**Researcher:** The target is NADH-quinone reductase from Gammaproteobacteria, possibly a single domain of it.

Target sequence: MNLQIISLEGQTYLVNTIDENGVHPLEDRNKRPMQFHCLEEIKDYLNPRAYDEVWLEQRTPYEEMCGLGDDTGPLRVQLHWS

Starting antibody Fv, numbered sequentially along each chain: VH: QVQLQESGPGLVKPSETLSLTCTVSGFSISDYSRHWVRQAPGKGLEWLGVIYYSGYTYYNTPFTSRLTISVDTSKNQFSLKLSSVTAADTAVYYCARMPGGYFDHWGQGTLVTVSS VL: EIVLTQSPDFQSVTPKEKVTITCRASQSVGNRLHWYQQKPDQSPKLLIKHVSELESGIPSRFSGSGSGTDFTLTINSLEAEDAATYYCQQGSPRPATFGQGTKLEIK

A model of the two together, with the target as the first chain:
């Protein structure tokens, strides 16, 4: 199981878990995506030993709308939490 | 070795501000969230709040108007200020770090007594 | 806020006995439940993290089980040094909360 952390504007982060069944947003009790304020907050919420890989992705308007960006840019960084 | 150590005055007058500092060694303060927990004499543990490296803080509901947690990364320290104290704030105060939802290392604790 | 309720509050025990302490959460915490030991005039010491993961240096007579809302700490063969107060804790969601504690004394 992998983590995908999505960095949004305004120091806001969303978290997805990724397994063989697909991509699953981390949600609050009201089924809304949980919002986090920094990477440390996410690390405190989750057991870092439960995940194989942790990826940080910076979301841009073009990537969200088109999905056609060049994959040579550094829009995705692996974090080493363990 | 990982170490956290609380320091500050052990006696505070009612209505004044309680102020403590936690000094850390053996790890970078930026790698773990920084928490304060207290324990009134003969009572259980009460979480006060957290500060993250980004400066974001979260305070337990009873303390939102009185509590300030801050960090000084150049000194590897973070601090606690609790304003307008009463006898109910008499407790042992601990600093602690959280690597994944649990507190793996605690300071030794410092007793703060609120008394005239 | 998640309330953790421990049982019993106090237990007087004989060495070599099996001791169980329960922790019930007011809402599901999944596996995010941790256990601490605290001796008089000492800081809490982490025993078990994530329900059943024994912290390094903790004797194997300590074990943990449960999921969701119901959790148990077990001491299989109590030793004299195990006389202490035990706390369960959850840290997610915030605020972090602790059980009220269970004090074990030696008969």
């Amino acid at each position: 199981m992998n983590l995908q952390i999505i960095s949004l504007e305004g120091q806001t982060y969303l978290v997805n878990t990724i397994d063989e069944n697909g991509v699953h947003p981390l949600e609050d009790r009201n089924k809304r995506p949980m919002q986090f304020h920094c990477l440390e907050e996410i690390k405190d919420y989750l057991n870092p030993r439960a995940y194989d890989e942790v990826w940080l992705e910076q979301r841009t308007p073009y990537e969200e709308m088109c999905g056609l960006g060049d994959d040579t840019g550094p829009l995705r960084v692996q974090l080493h939490w363990s | 070795q990982v170490q956290l150590q609380e320091s500050g005055p052990g006696l505070v007058k009612p209505s004044e501000t309680l102020s403590l500092t936690c000094t850390v060694s053996g790890f970078s303060i930026s790698d773990y969230s920084r928490h304060w927990v207290r324990q009134a004499p003969g009572k259980g543990l009460e979480w006060l709040g957290v500060i993250y490296y980004s400066g974001y803080t979260y305070y337990n509901t009873p303390f939102t108007s009185r509590l300030t947690i801050s960090v000084d990364t150049s000194k590897n320290q973070f601090s606690l200020k609790l304003s307008s104290v009463t006898a109910a704030d008499t407790a042992v105060y601990y600093c602690a770090r959280m690597p994944g939802g649990y507190f793996d290392h605690w300071g030794q604790g410092t007793l703060v007594t609120v008394s005239s | 806020e998640i309330v953790l309720t421990q049982s019993p509050d106090f237990q007087s025990v004989t060495p070599k006995e099996k001791v169980t302490i329960t922790c019930r959460a007011s809402q599901s915490v999944g596996n995010r439940l941790h256990w601490y030991q605290q001796k008089p005039d000492q800081s809490p010491k982490l025993l078990i993290k994530h329900v059943s993961e024994l912290e390094s240096g903790i004797p194997s007579r300590f074990s943990g089980s449960g999921s969701g809302t119901d959790f148990t700490l077990t001491i299989n063969s109590l030793e004299a040094e195990d006389a202490a107060t035990y706390y369960c804790q959850q840290g997610s969601p915030r605020p972090a909360t602790f059980g009220q504690g269970t004090k074990l004394e030696i008969k």

**Modeller:** All structures and binding effects here are computed predictions, not measurements.

**Researcher:** What does heavy-chain P99I, in CDR-H3, do?

**Modeller:** It is predicted to improve binding. Proline only grazes target K43 and P48, whereas isoleucine rests against K43, probably suiting the lysine's hydrocarbon stem. Heavy-chain D31 and Y32 also engage K43, and heavy-chain Y52 gains a hydrogen bond to target D44, although light-chain H50 and S92 lose hydrogen bonds. This mutant becomes the parent.

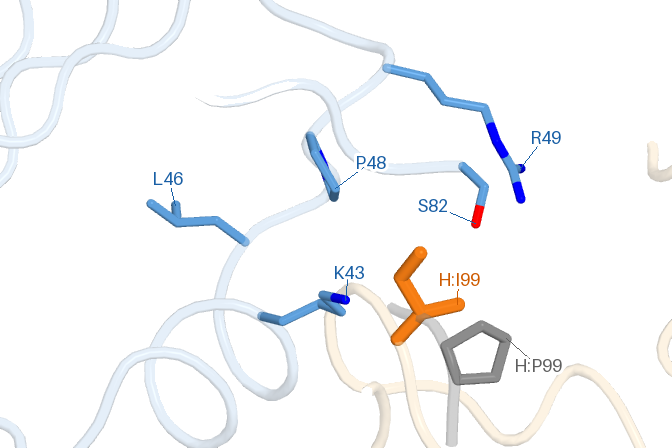
Heavy-chain P99I with target K43, P48 and R49, showing the old side chain in gray, the new in orange and target residues in blue. Only one of the repeated predictions is pictured each time, with dashes for its possible hydrogen bonds; the text goes by what most predictions agree on, which may be fewer bonds.

**Researcher:** And heavy-chain V50R, in CDR-H2?

**Modeller:** The predicted effect is negative, so valine stays. Both residues make only marginal contact with target D44, and arginine forms no salt bridge. The contacts leave the decline unexplained.

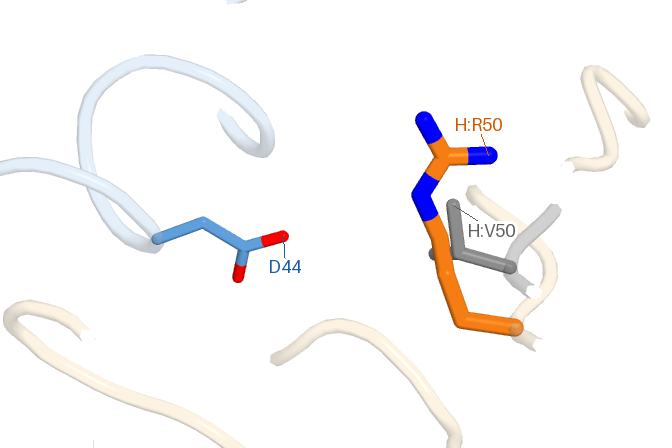
Heavy-chain V50R beside target D44.

**Researcher:** What about heavy-chain M98H in CDR-H3 with light-chain R94S in CDR-L3?

**Modeller:** Predicted binding is about the same, and the parent stands. Histidine lies against target D44 as methionine does and adds a hydrogen bond, while serine gives up the salt bridge to target E41. Heavy-chain S33 and H35 gain contacts, but heavy-chain D31 and Y32 release target K43.

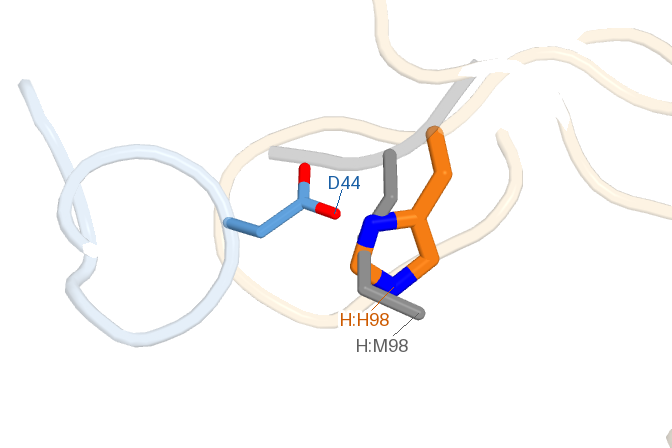
Heavy-chain M98H beside target D44.

**Researcher:** And heavy-chain M98H alone?

**Modeller:** The predicted effect is again neutral, so it is not kept. Heavy-chain H98 and H35 hydrogen-bond to target D44, while heavy-chain Y32 leaves target K43. Comparing the two mutants suggests that the light-chain R94 salt bridge matters little in this setting.

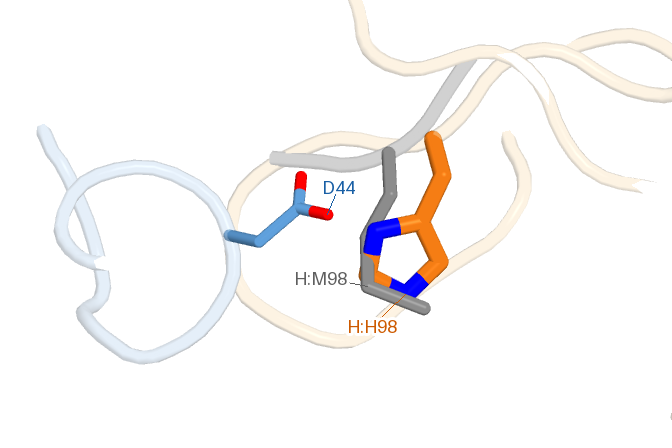
Heavy-chain M98H as a single change, with target D44.

**Researcher:** What happens with heavy-chain G100H, further along CDR-H3?

**Modeller:** Expected affinity is essentially unchanged, and glycine stays. Glycine makes a backbone-to-backbone hydrogen bond with target K43. Histidine bonds to the backbone of target K43 and L46 and leans on K43 and P48, but contacts lost by heavy-chain Y32 and Y52 may offset that.

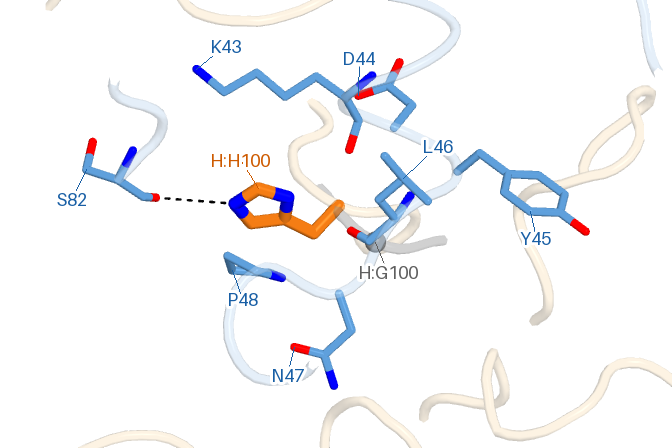
Heavy-chain G100H with target K43, L46 and P48.

**Researcher:** How about heavy-chain S33R in CDR-H1, heavy-chain I99Q, and light-chain R32Y in CDR-L1?

**Modeller:** Together they are predicted to impair binding, so none is kept. The new arginine replaces serine's hydrogen bond to target D44 with a salt bridge, but sits near the positive target K43. Glutamine loses isoleucine's close fit against K43, and tyrosine loses the light-chain arginine's hold on target Y45. Any of these could contribute.

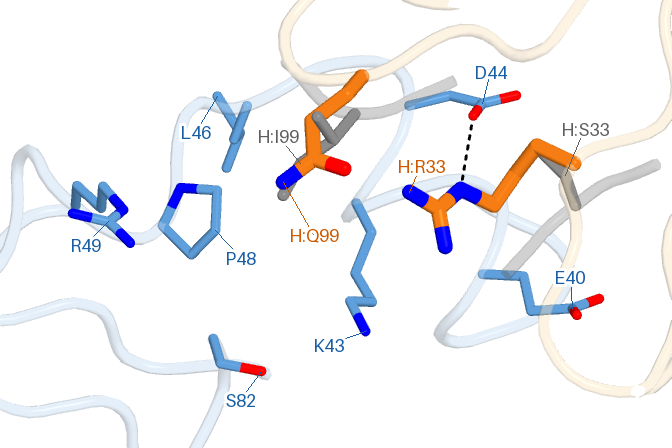
Heavy-chain S33R and I99Q with target E40, K43 and D44.

**Researcher:** Does heavy-chain D31T, in CDR-H1, make a difference?

**Modeller:** No appreciable shift in binding is predicted, and the parent remains. Both residues hydrogen-bond to target K43 through their backbone, which probably explains why the side chain can be swapped.

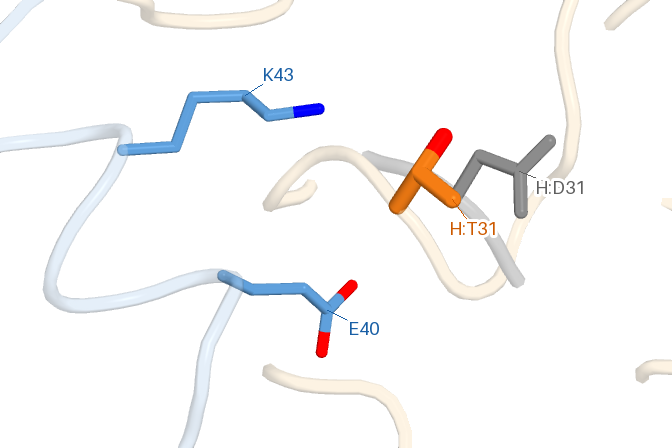
Heavy-chain D31T with target E40 and K43.

**Researcher:** What of heavy-chain M98R with light-chain E55D, in CDR-L2?

**Modeller:** The pair is expected to enhance affinity, and both enter the parent. Arginine rests on target D44 as methionine does, and neither residue at light-chain 55 steadily contacts the target. Heavy-chain H35 gains a hydrogen bond to D44, and light-chain P93 replaces S92 against target Y45. A positive charge may suit this acidic patch, but no new salt bridge appears, and neither change is isolated.

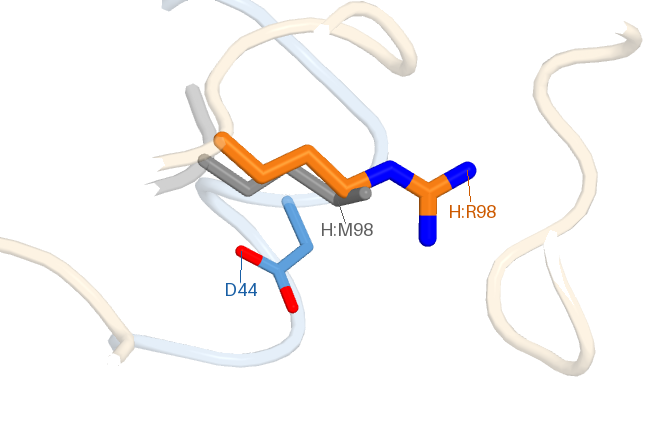
Heavy-chain M98R beside target D44.

**Researcher:** And heavy-chain R98M and I99M with light-chain R32Y?

**Modeller:** This mutant is expected to reduce affinity and is set aside. Heavy-chain M98 still meets target D44, but heavy-chain M99 covers only target K43, where isoleucine now also reaches N47 and P48. The tyrosine lies against target L46, giving up arginine's hydrogen bonds to target Y45. These costs cannot be separated.

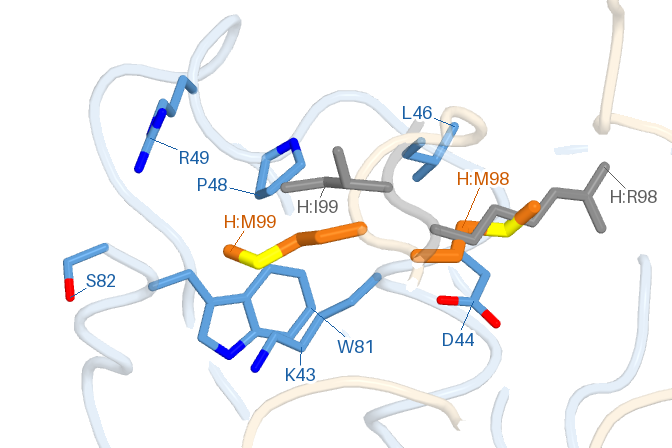
Heavy-chain R98M and I99M with target K43, D44 and P48.

**Researcher:** What does heavy-chain S33G do?

**Modeller:** Its predicted effect is positive, making this the new parent. Serine's hydrogen bond to target D44 disappears, and glycine only brushes target E40 and D44. Heavy-chain R34 also loses its salt bridge to E40, and heavy-chain Y32 its hydrogen bond to target R49. The contacts do not explain the gain; extra room or backbone freedom might.

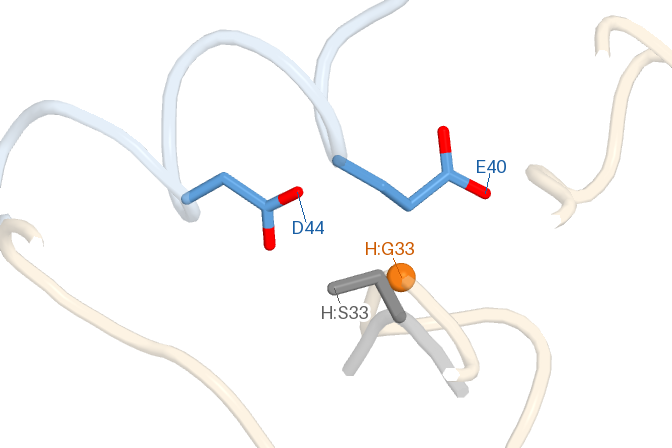
Heavy-chain S33G with target E40 and D44.

**Researcher:** How do heavy-chain R34K in CDR-H1, heavy-chain Y53S in CDR-H2 and light-chain S92T in CDR-L3 fare?

**Modeller:** They are predicted to improve binding, and all are carried forward. Lysine forms a salt bridge with target E40, where the parent's arginine has no steady contact. Serine hydrogen-bonds to E40 through both backbone and side chain, whereas tyrosine hardly meets it. Threonine adds only a glancing contact with target Y45. Better pairing with the E40 carboxylate is a plausible cause, though the credit belongs to the set.

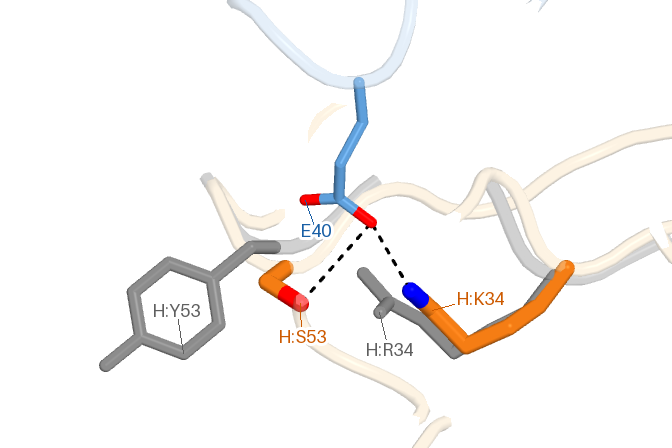
Heavy-chain R34K and Y53S around target E40.

**Researcher:** What about heavy-chain G33Q with heavy-chain Y52F, in CDR-H2?

**Modeller:** The predicted effect is strongly negative, and the parent stands. In the parent, heavy-chain Y52 lies across target C38, E40, E41 and D44 and hydrogen-bonds to D44. The mutant cannot be placed reliably on the target, so its contacts are unknown. Crowding by glutamine and loss of the hydroxyl are only possibilities.

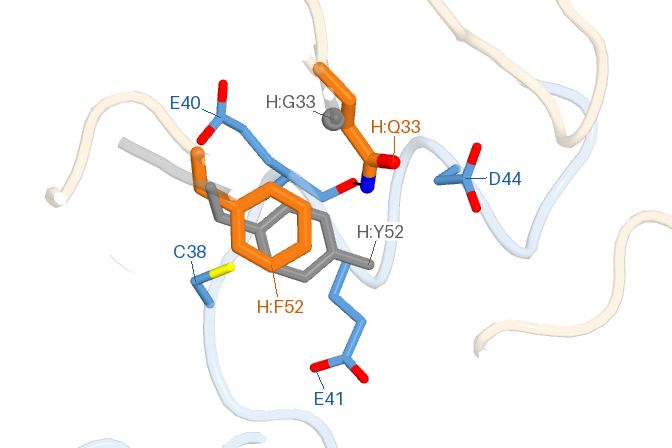
Heavy-chain G33Q and Y52F with target C38, E40, E41 and D44.

**Researcher:** And heavy-chain G100V with light-chain R32Y?

**Modeller:** They are expected to reduce affinity sharply, so neither stays. Valine presses against target Y45, L46 and N47 and keeps glycine's backbone bond to target D44, but loses the one to K43. Heavy-chain D31, Y32 and I99 also let go of K43. Tyrosine still touches Y45 but lacks arginine's hydrogen bonds, so either change may be responsible.

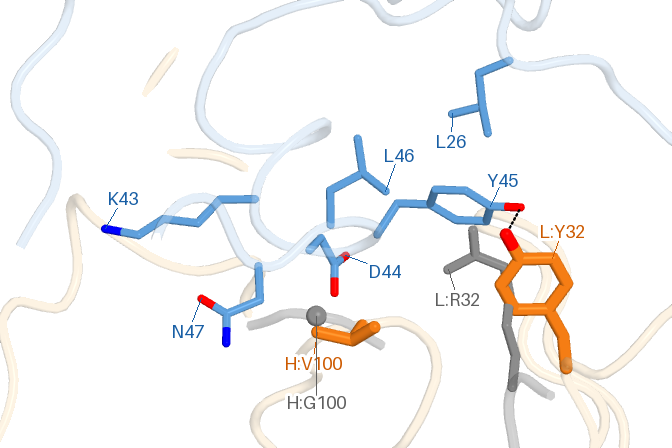
Heavy-chain G100V and light-chain R32Y with target K43, D44, Y45, L46 and N47.

**Researcher:** What comes of heavy-chain G33S, heavy-chain Y56R in CDR-H2, and light-chain R32Y?

**Modeller:** The combination is predicted to impair binding and is dropped. Serine regains its hydrogen bond to target D44, but reverses an earlier favorable change. Heavy-chain R56 sits against target H37 as tyrosine does. Light-chain Y32 keeps a bond to the backbone of target Y45 while losing arginine's other contacts there, which may add to the cost.

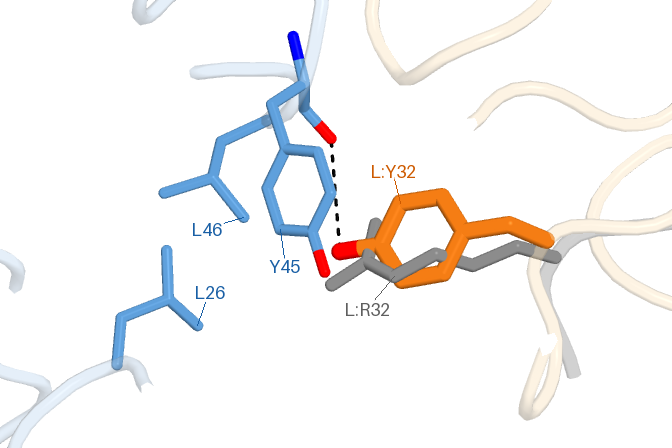
Light-chain R32Y with target L26, Y45 and L46.

**Researcher:** How about heavy-chain Y52F, Y56S and I99F together?

**Modeller:** Here the predicted effect is negative, leaving the parent in place. Heavy-chain F52 preserves the ring's contacts but cannot hydrogen-bond to target D44, and serine loses target H37. Heavy-chain F99 retains isoleucine's contacts and adds target R49, so the losses in CDR-H2 seem likelier causes, though none is isolated.

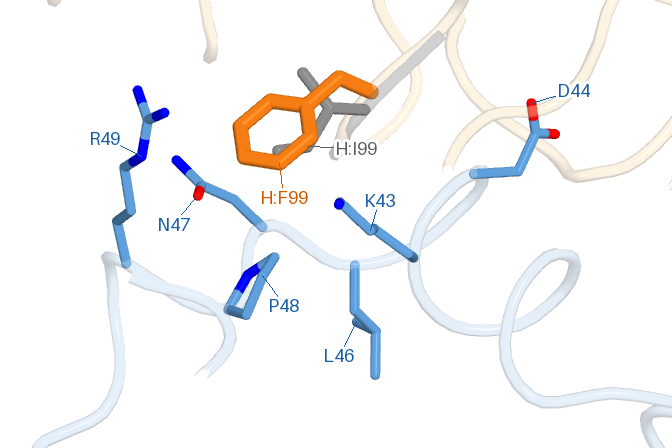
Heavy-chain I99F with target K43, N47, P48 and R49.

**Researcher:** And heavy-chain G100V with light-chain T92G?

**Modeller:** This pair is predicted to impair binding severely and is not kept. Light-chain 92 only skims target Y45 either way. Valine retains the backbone bonds to target K43 and D44 and adds contact with L46 and N47, but heavy-chain D31 and Y32 again release K43. Valine is common to both mutants that show a steep fall with this pattern. Since histidine is tolerated in an earlier parent, branching near the backbone may matter more than size.

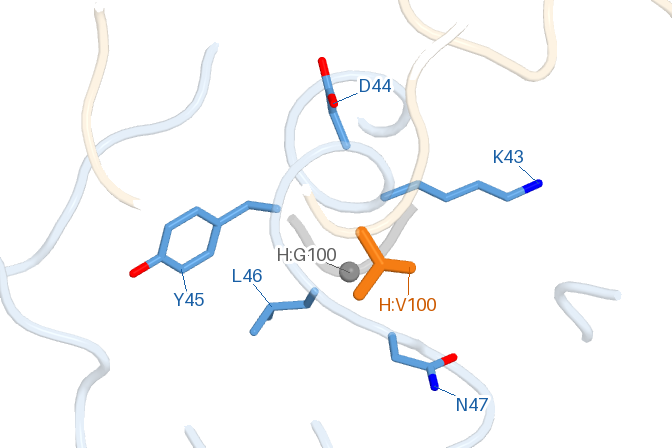
Heavy-chain G100V with target K43, D44, L46 and N47.

**Researcher:** What does heavy-chain Y32V, in CDR-H1, do?

**Modeller:** It is expected to reduce affinity, so tyrosine stays. The ring lies against target K43, which the shorter valine scarcely reaches. Heavy-chain D31 loses its bond to K43 and heavy-chain I99 leaves target P48, suggesting that the ring also supports its neighbors. A new salt bridge from heavy-chain R98 to target D44 does not make up the difference.

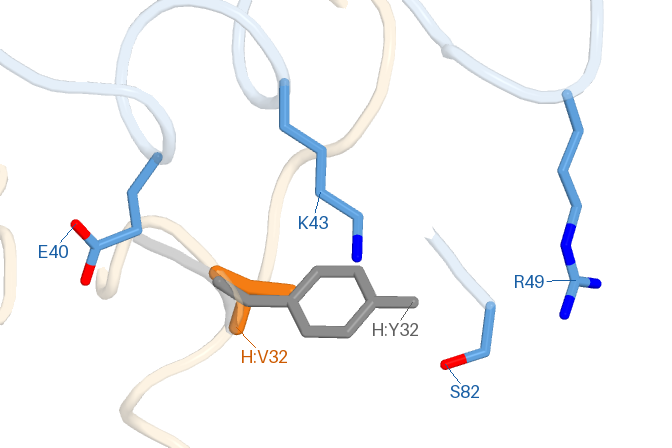
Heavy-chain Y32V with target E40 and K43.

**Researcher:** And heavy-chain Y52N?

**Modeller:** A large negative effect on binding is predicted, and the parent is retained. Tyrosine's contacts with target C38, E40, E41 and D44 vanish, and the antibody sits differently, with asparagine against target E53 and hydrogen-bonded to target Q78. The broad aromatic side chain probably helps anchor the original arrangement.

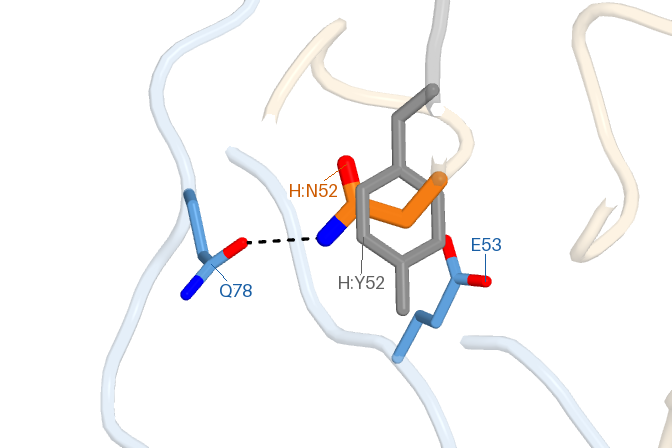
Heavy-chain Y52N with target E53 and Q78, the parent overlaid on the mutant's pose.

**Researcher:** Which design is best overall?

**Modeller:** The current parent, with heavy-chain S33G, R34K, Y53S, M98R and P99I and light-chain E55D and S92T. Together these are predicted to improve binding greatly over the start, and the interface is modelled with confidence.

Its sequence: VH: QVQLQESGPGLVKPSETLSLTCTVSGFSISDYGKHWVRQAPGKGLEWLGVIYSSGYTYYNTPFTSRLTISVDTSKNQFSLKLSSVTAADTAVYYCARRIGGYFDHWGQGTLVTVSS VL: EIVLTQSPDFQSVTPKEKVTITCRASQSVGNRLHWYQQKPDQSPKLLIKHVSELDSGIPSRFSGSGSGTDFTLTINSLEAEDAATYYCQQGTPRPATFGQGTKLEIK

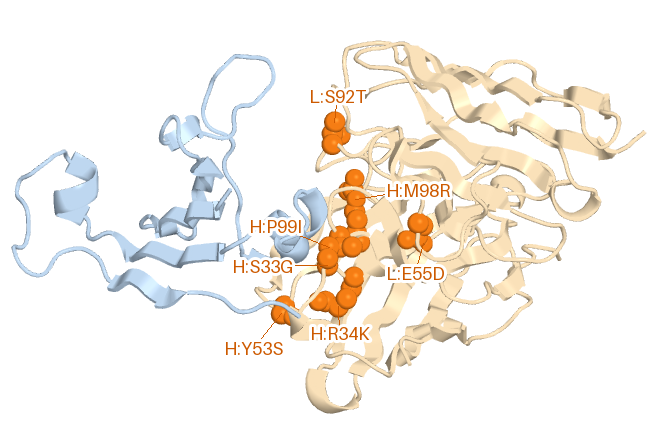
The final complex, with the target pale blue, the binder pale orange and side chains that differ from the start as orange spheres.

**Researcher:** What does this target want from a binder?

**Modeller:** The predictions favor a close fit around the target helix bearing E40, E41, K43, D44 and Y45. Its acidic residues take hydrogen-bond donors and positive side chains: heavy-chain K34 and S53 at E40, and heavy-chain H35 and R98 at D44, with the ring of heavy-chain Y52 spanning the patch. Target K43 suits substantial aromatic or aliphatic neighbors, here heavy-chain Y32 and I99.

Glycine is favored at heavy-chain 33, and heavy-chain G100 and G101 supply backbone bonds to the helix. Light-chain R32 holds target Y45, and heavy-chain Y56 covers target H37, though neither is tested alone.

The predictions argue against shrinking heavy-chain Y32 or Y52 and against arginine at heavy-chain 50. From combined changes only, they also disfavor bulk at heavy-chain 33, valine at heavy-chain 100 and tyrosine at light-chain 32. An extra hydrogen bond or salt bridge to target D44 does not by itself promise better predicted binding, especially when contacts with K43 are lost.